A helical minibinder against glutathione peroxidase

The starting design was a 63-residue minibinder that laid two helices against a largely loop-built surface of glutathione peroxidase. All structures and binding effects described here were computed, and none was measured.

Target: MTNDTQVNSFYELKGTDINGNTFTFDRFKNKVVLIVNTACACGFTPQLKGLQELHDKYNTKGLEVVGFPSNSFNQDQAEGQELIDSYVNKHGVKFLLMQKSDVNGDNTNEVFKYLKSQKSGLLGTTFIKWNFEKFLVDRNGEVVKRYSSKGTPEEIAKDIEPLL

Starting binder: QREMIRRFLRNQARHLREFIRAARRRADEQPPEEFLRDLEEYLDEMRFPFREFFRQLREAARQ

Predicted structure:
Amino acid sequence: MTNDTQVNSFYELKGTDINGNTFTFDRFKNKVVLIVNTACACGFTPQLKGLQELHDKYNTKGLEVVGFPSNSFNQDQAEGQELIDSYVNKHGVKFLLMQKSDVNGDNTNEVFKYLKSQKSGLLGTTFIKWNFEKFLVDRNGEVVKRYSSKGTPEEIAKDIEPLL
Amino acid sequence: QREMIRRFLRNQARHLREFIRAARRRADEQPPEEFLRDLEEYLDEMRFPFREFFRQLREAARQ
Repeated sequence: MTNDTQVNSFYELKGTDINGNTFTFDRFKNKVVLIVNTACACGFTPQLKGLQELHDKYNTKGLEVVGFPSNSFNQDQAEGQELIDSYVNKHGVKFLLMQKSDVNGDNTNEVFKYLKSQKSGLLGTTFIKWNFEKFLVDRNGEVVKRYSSKGTPEEIAKDIEPLL
Repeated sequence: QREMIRRFLRNQARHLREFIRAARRRADEQPPEEFLRDLEEYLDEMRFPFREFFRQLREAARQ
């Protein structure tokens, strides 16, 4: 018996943005994509500025930064417009934000379920350890690198540039 | 509160089980010095959820 529901490509993924608009990830064909689980009440929340700087510098050259707000670590409690305001108004985020979702456990969103299957973390574990972990996807939809929370946007820029 | 502690410990137990399983596989597949380096970094990164847990406990204790 075959499993027809298994996602076999980054471009087969579907997501819903923070405003409720649903789209397929084939919109990212021929783009470098940096996917990040985020939170607004975390010690690493200042990384949002660095992520915005990546967007500002590289978006016209083919980079998409995609933020996944998540309360998986209890640091992003807001919902609805309050959630949007916390990222957009308080932190100045202009890159793509997805609907808030889980990144670990039985209710892991389909995008993170796929990403975790493509690139494991330290010692081969798949779970997301903390806020601001990242996955880098090249122009062909291949997940080429995974970063812990300590991987800064400035360091990641060096990996992004040769992929543009 | 006790519910917060139970939830935290349950999540850590699940992650610990995954870690043990994955580390046992990697111990046979990596050179020993690479394995130890990765293990030290893993343990260092695990401090983040524990720090947040203790912060939440201190907040709860002030109420």

The binder's Phe19 and Arg26 from helix 1, with Phe35, Asp38, Leu39 and Tyr42 from helix 2, gathered around the target's Leu123. Along helix 2, Glu41, Asp44 and Glu45 met the target's Lys129 and Lys150, while Phe48, Pro49 and Glu52 rested against its Trp130. Each mutant was made from the parent, the best binder up to that point.

The first mutant, Leu39 to Pro with Gln56 to His, scored far below the parent. Leu39 had touched the target's Leu123, and Gln56 had grazed its Phe73 and Asn74. The mutant could not be placed reliably. Proline inside helix 2 is the natural suspect, since it removes a backbone hydrogen bond, but it was not tested alone.

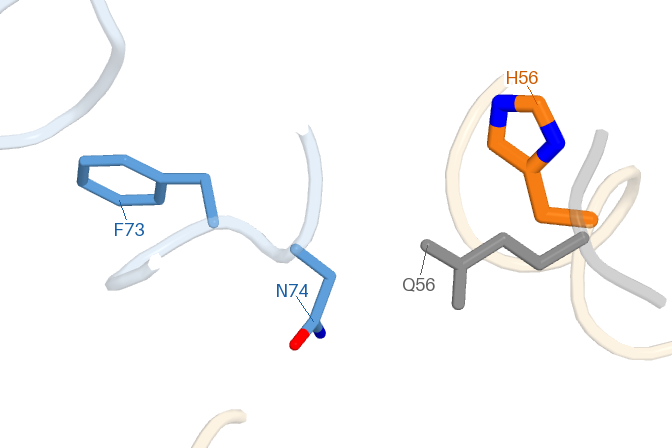
Gln56 to His, overlaid on the parent's pose near target Phe73 and Asn74, with the old side chain gray, the new one orange and target residues blue. In every panel, a dashed line is a polar contact in that particular model; the description keeps to bonds found in a majority of the models.

Arg26 to Leu with Asp44 to Asn scored level with the parent and was not kept. Leucine preserved the contact with target Leu123. Asn44 gave up the salt bridge to target Lys150, and the binder's Glu45 lost its bridge to Lys129, suggesting that neither ion pair was indispensable here.

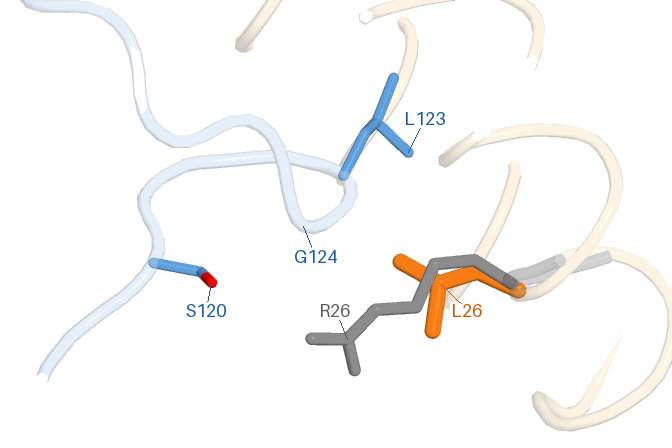
Arg26 to Leu beside target Ser120, Leu123 and Gly124.

Tyr42 to Glu made no real difference to the prediction, so the parent stayed. The ring had lain against the target's Leu122, Leu123, Phe127 and Lys129. Glutamate hydrogen-bonded to Thr125 and the Leu122 backbone and paired with Lys129, while the binder's Glu18 lost a hydrogen bond to target Thr126. The polar gains apparently balanced the losses.

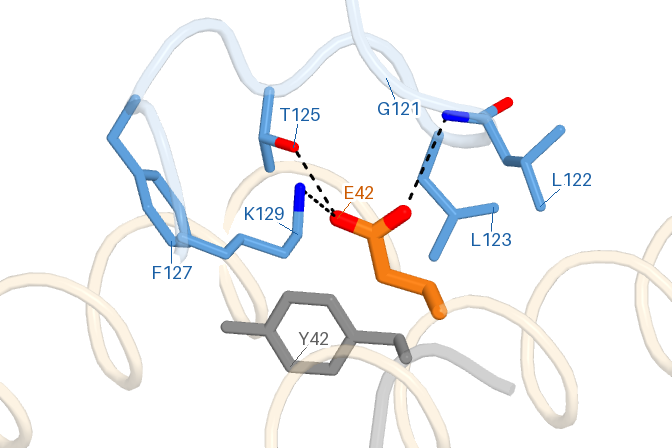
Tyr42 to Glu among target Leu122, Leu123, Thr125, Phe127 and Lys129.

The combination of Ala22 to Leu, Phe35 to Ile and Met46 to Arg was disfavored by the calculation. On the target, Ala22 had met Gly124 and Thr125, Phe35 had met Leu123, and Met46 had met Lys129. No dependable binding mode emerged. Leucine may have crowded the loop, or arginine may have repelled the lysine.

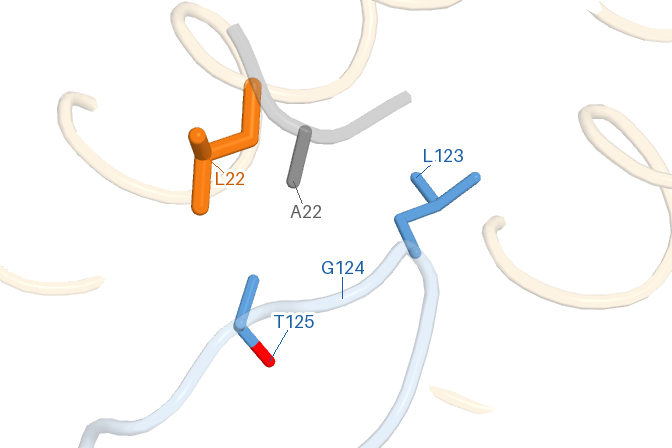
Ala22 to Leu facing target Leu123, Gly124 and Thr125.

A mutant carrying Glu45 to Phe, Phe48 to Leu and Glu52 to His scored about the same as the parent and was set aside. Phe45 exchanged polar bonds for broad contact, including the target's Lys129, Trp130 and Lys150. The smaller Leu48 kept Trp130 but lost target Phe44 and Lys150, and His52 preserved the hydrogen bond to target Gln75. Packing gained at one position may have offset packing lost at another.

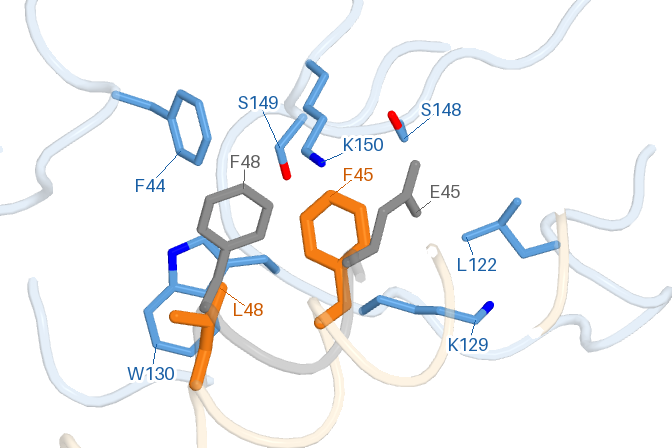
Glu45 to Phe and Phe48 to Leu with target Phe44, Lys129, Trp130 and Lys150.

Asp38 to Met with Asp44 to Thr was predicted to bind worse. Asp38 had leaned on the target's Leu122 and Leu123, and Asp44 had paired with its Lys150. The mutant's position was uncertain. Since losing the charge at 44 had been tolerated earlier, methionine or the poor helix-forming tendency of threonine seems the likelier cause.

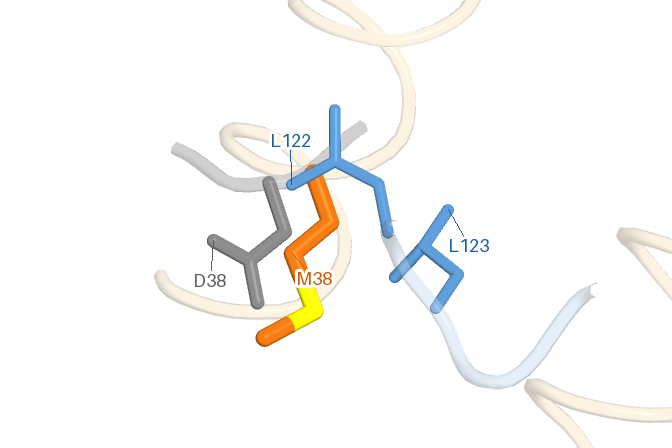
Asp38 to Met, overlaid on the parent's pose by target Leu122 and Leu123.

Swapping His15 to Ala, Asp38 to Met and Glu41 to Tyr also scored below the parent. His15 had touched target Phe127, and Glu41 had touched target Leu122 while bridging to Lys150. There was no trustworthy model of the new contacts. Met38 had now appeared in two disfavored mutants, though never alone.

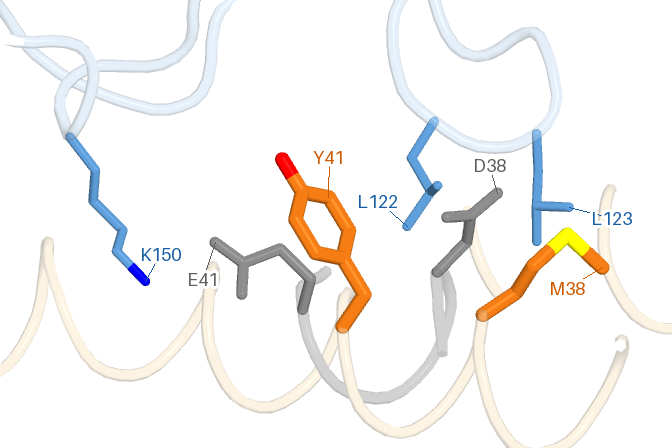
Asp38 to Met and Glu41 to Tyr near target Leu122, Leu123 and Lys150.

The calculation disfavored the single swap Glu45 to Gly. Glutamate had formed a salt bridge with target Lys129, hydrogen-bonded to Ser148 and lain along Lys150, and without it the binder had no clear placement. Phenylalanine had been tolerated here alongside other swaps, so lost bulk or a more flexible helix probably mattered more than charge.

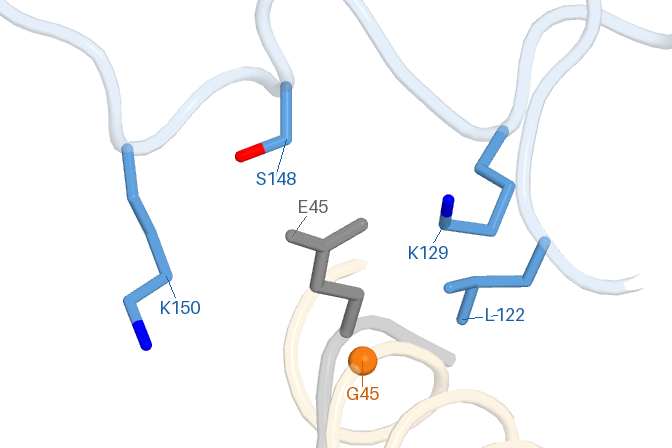
Glu45 to Gly opposite target Lys129, Ser148 and Lys150.

Glu18 to Ile, Arg26 to Phe and Glu41 to Trp together were predicted to bind worse. These swaps removed the groups that hydrogen-bonded to target Thr126 and paired with Lys150, and replaced a flexible neighbor of Leu123 with a ring. Lost polar contacts could explain the result, but the modelled complex was too uncertain to tell.

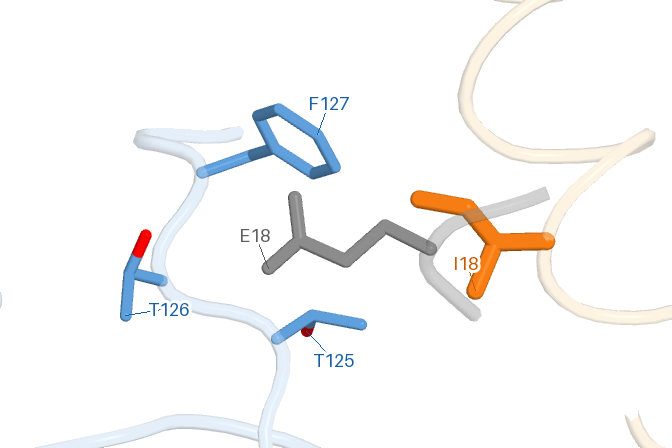
Glu18 to Ile beside target Thr125, Thr126 and Phe127.

Leu39 to Lys with Gln56 to Arg scored below the parent. Lysine put a charge where leucine had met target Leu123, and arginine added another at a position near target Phe73 and Asn74. Again the binder could not be located with confidence. Both mutants that replaced Leu39 fared badly, hinting at a need for hydrophobicity, but both also changed Gln56.

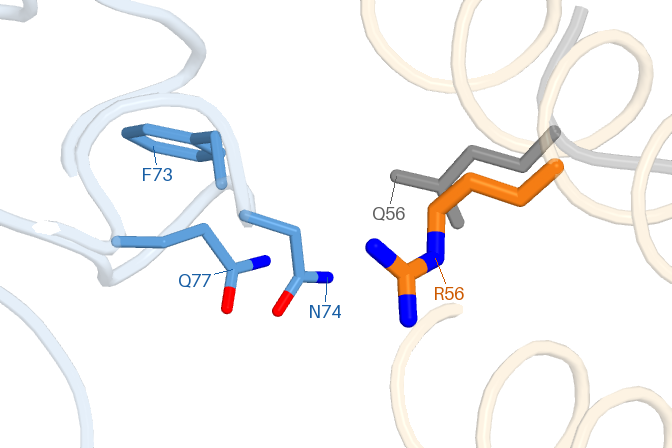
Gln56 to Arg near target Phe73, Asn74 and Gln77.

Glu52 to Lys, on its own, was disfavored. Glutamate had hydrogen-bonded to target Gln75 and rested on Trp130, whereas the mutant had no convincing binding mode. Lysine's charged amine cannot accept a hydrogen bond, and its positive charge may suit this patch poorly.

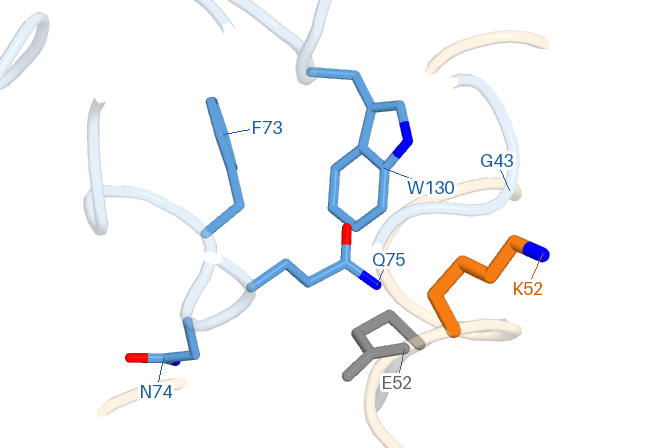
Glu52 to Lys, overlaid on the parent's pose near target Phe73, Asn74, Gln75 and Trp130.

Glu52 to Thr with Gln56 to Glu came out even with the parent, which was still the starting design. Threonine stayed against target Gln75 and Trp130 without the hydrogen bond, and Glu56 only brushed the loop from Phe73 to Gln75. The trouble with Lys52 was therefore probably more than a missing bond.

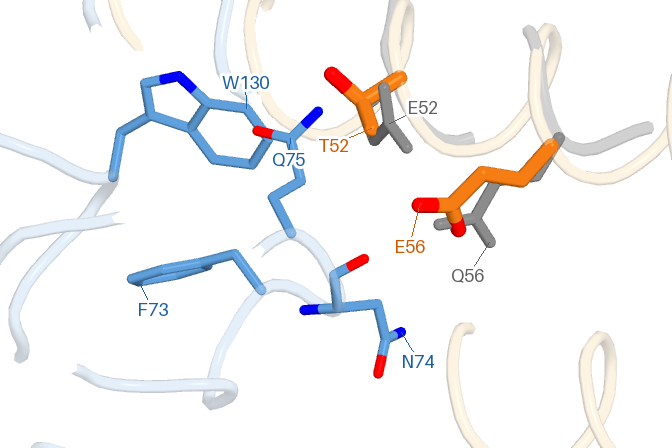
Glu52 to Thr and Gln56 to Glu with target Phe73, Asn74, Gln75 and Trp130.

Phe19 to Met with Tyr42 to Phe was favored by the calculation and became the parent. Met19 retained contact with target Leu123 and Thr125. Phe42 kept the tyrosine's partners and added Thr125, and the binder's Met46 now reached target Phe127. A flexible side chain and a ring without its hydroxyl may have fitted this loop more closely, though their contributions cannot be separated.

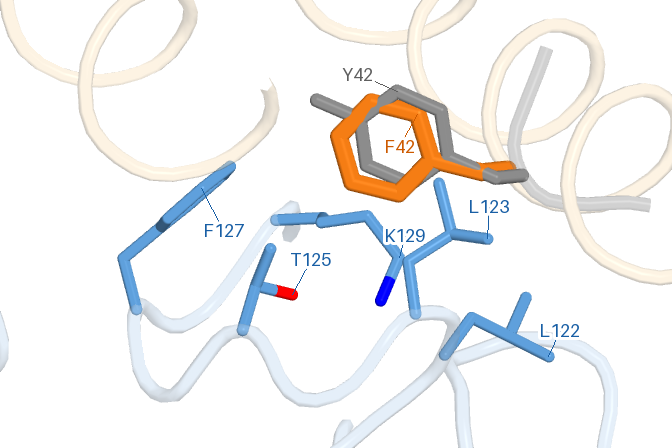
Tyr42 to Phe among target Leu122, Leu123, Thr125, Phe127 and Lys129.

His15 to Asn scored on a par with the new parent and was not retained. Either side chain touched target Phe127 from helix 1, so that contact did not appear to require a ring.

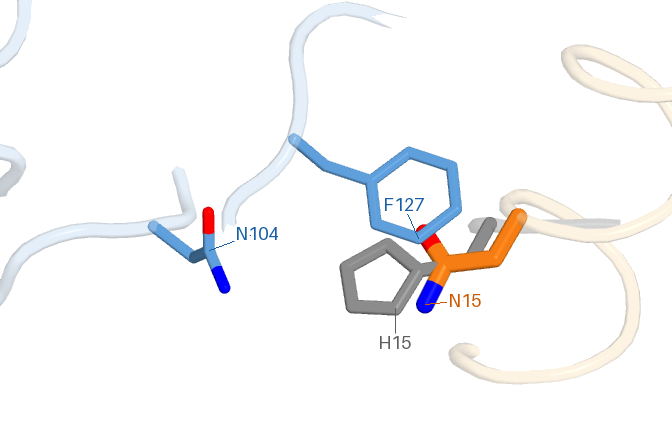
His15 to Asn near target Asn104 and Phe127.

Pro49 to Ile was predicted to bind far better and was carried forward. Proline had touched target Trp130, while isoleucine reached Lys129 as well, and the whole binder shifted. On helix 1, Arg7, Phe8 and His15 gained contacts with the target's Asn74, Trp130 and Lys129 respectively, while Glu18 lost its hold on Thr125 and Thr126. Isoleucine offers more hydrophobic surface and restores a backbone amide hydrogen to helix 2, and either could have helped the binder reseat.

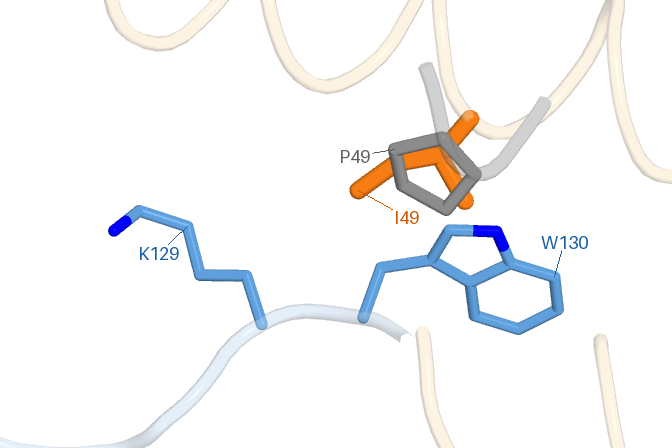
Pro49 to Ile at target Lys129 and Trp130, with the old binder overlaid on the new pose.

Ala23 to Phe, Glu45 to Tyr and Gln56 to Ser together scored far below this parent. Phe23 reached target Leu123, and Tyr45 traded the Lys129 salt bridge for hydrogen bonds to target Glu133 and the Ser149 backbone. Ser56 still bonded to target Gln75 but lost Phe44, which glutamine reached in the shifted pose. Elsewhere, the binder's Phe35 left Leu123, Asp38 lost its bond to that residue's backbone, and Glu41 lost its bridge to target Lys150. The larger rings may have made their contacts at the expense of established ones.

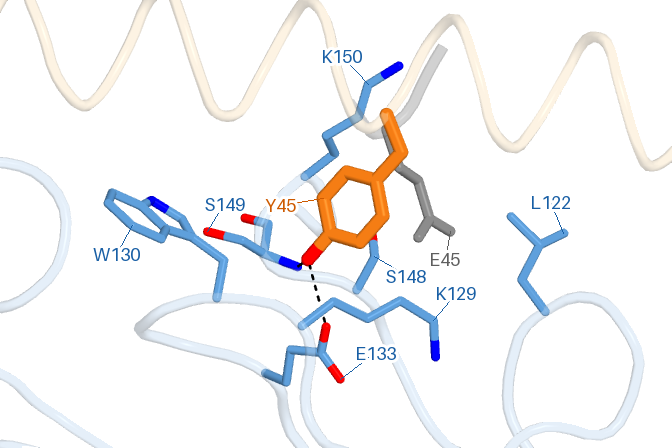
Glu45 to Tyr among target Lys129, Glu133, Ser148, Ser149 and Lys150.

Asn11 to Gln, His15 to Asn and Glu52 to Tyr together scored above the parent, and all were kept. The longer Gln11 settled against target Phe73, and Asn15 added a hydrogen bond to the backbone of target Lys129. Glu52 had bonded to target Gln47 in this pose, whereas Tyr52 lay against the target's Phe44, Gln47 and Trp130 and bonded to its Gly43 backbone. The binder's Gln56 gained a bond to the backbone of target Cys42, although Arg55 lost its bond to Gly43 and Ile49 left Lys129. Tyrosine's mix of ring and hydroxyl is an attractive explanation, but no mutant isolated it.

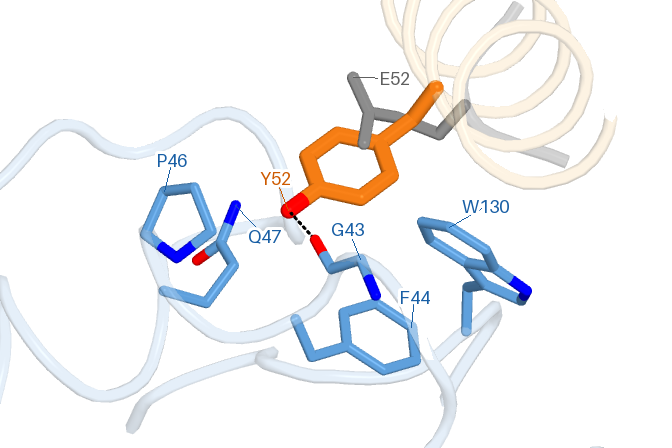
Glu52 to Tyr beside target Gly43, Phe44, Pro46, Gln47 and Trp130.

The mutant with Phe42 to Tyr, Ile49 to Asn and Tyr52 to Phe was strongly disfavored. Tyr42 kept target Lys129 and added Leu122. Asn49 still touched target Trp130, but with a polar amide, and Phe52 lost both that tryptophan and the hydrogen bond to target Gly43. Poorer cover of Trp130 and the missing hydroxyl are plausible causes.

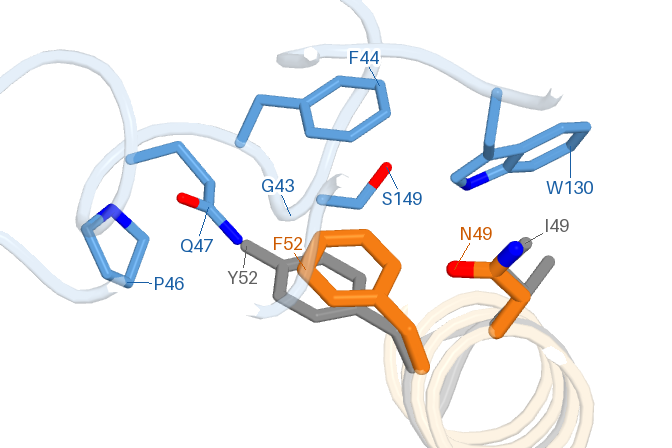
Tyr52 to Phe and Ile49 to Asn with target Gly43, Phe44, Gln47 and Trp130.

Ala22 to Val, Phe48 to His and Gln56 to Trp gave a mutant predicted to bind far worse. Val22 made fuller contact with target Leu123 and Thr125, but the binder's Asp38 lost its bond to the Leu123 backbone. His48 kept target Lys150 and lost Ser149. Trp56, perhaps too bulky, merely skimmed the target, giving up Phe44 and the hydrogen bonds to Cys42 and Gln75. Regained contacts from binder Asp44 to Lys150 and Ile49 to Lys129 did not compensate.

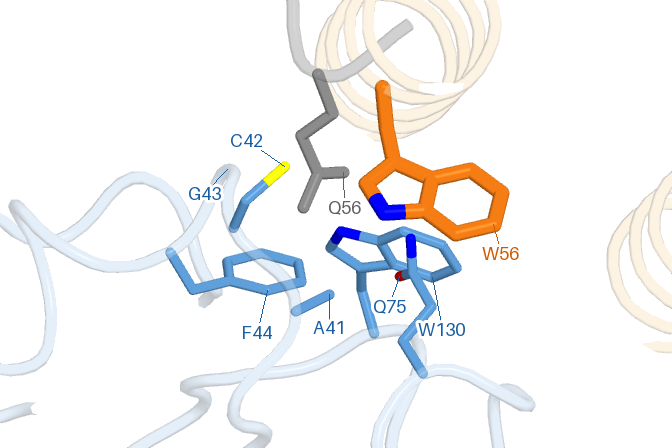
Gln56 to Trp near target Cys42, Gly43, Phe44 and Gln75.

The best design thus carried Asn11 to Gln, His15 to Asn, Phe19 to Met, Tyr42 to Phe, Pro49 to Ile and Glu52 to Tyr. It scored far above the start, and its interface was predicted with confidence.

Final binder: QREMIRRFLRQQARNLREMIRAARRRADEQPPEEFLRDLEEFLDEMRFIFRYFFRQLREAARQ

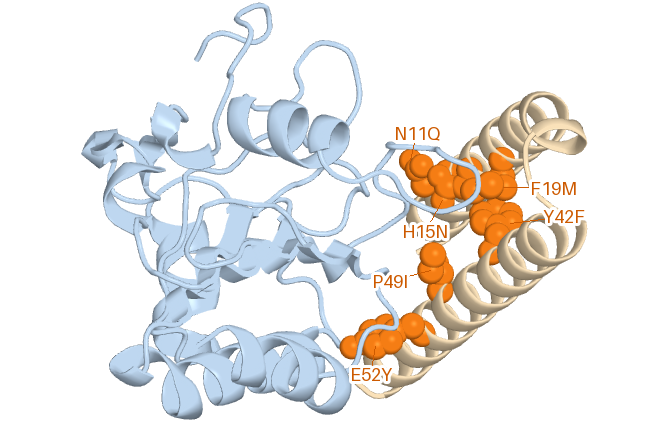
The final complex, with the target pale blue, the binder pale orange and side chains that differ from the start as orange spheres.

The predictions favor a binder that covers the target's Trp130 with hydrophobic side chains. The clearest evidence is for isoleucine over proline at binder position 49. Combined swaps support a tyrosine at 52 that also reaches the target's Gly43 backbone, and a glutamine at 56 that bonds to its Cys42 backbone and Gln75. On helix 1, the favored design sets Gln11 against target Phe73 and Asn15 against the Lys129 backbone.

Around the target's Leu123, the predictions favor the binder's Met19, introduced with nearby Phe42, while Phe35, Asp38 and Leu39 stay in place. Binder Glu41 and Glu45 complement target Lys150 and Lys129, and Phe48 covers Ser149 and Lys150. Glycine at 45 and lysine at 52 were each disfavored alone and are best avoided. With less certainty, the same goes for proline or lysine at 39, methionine at 38, a polar residue at 49, and added bulk at 22, 23, 41 or 56.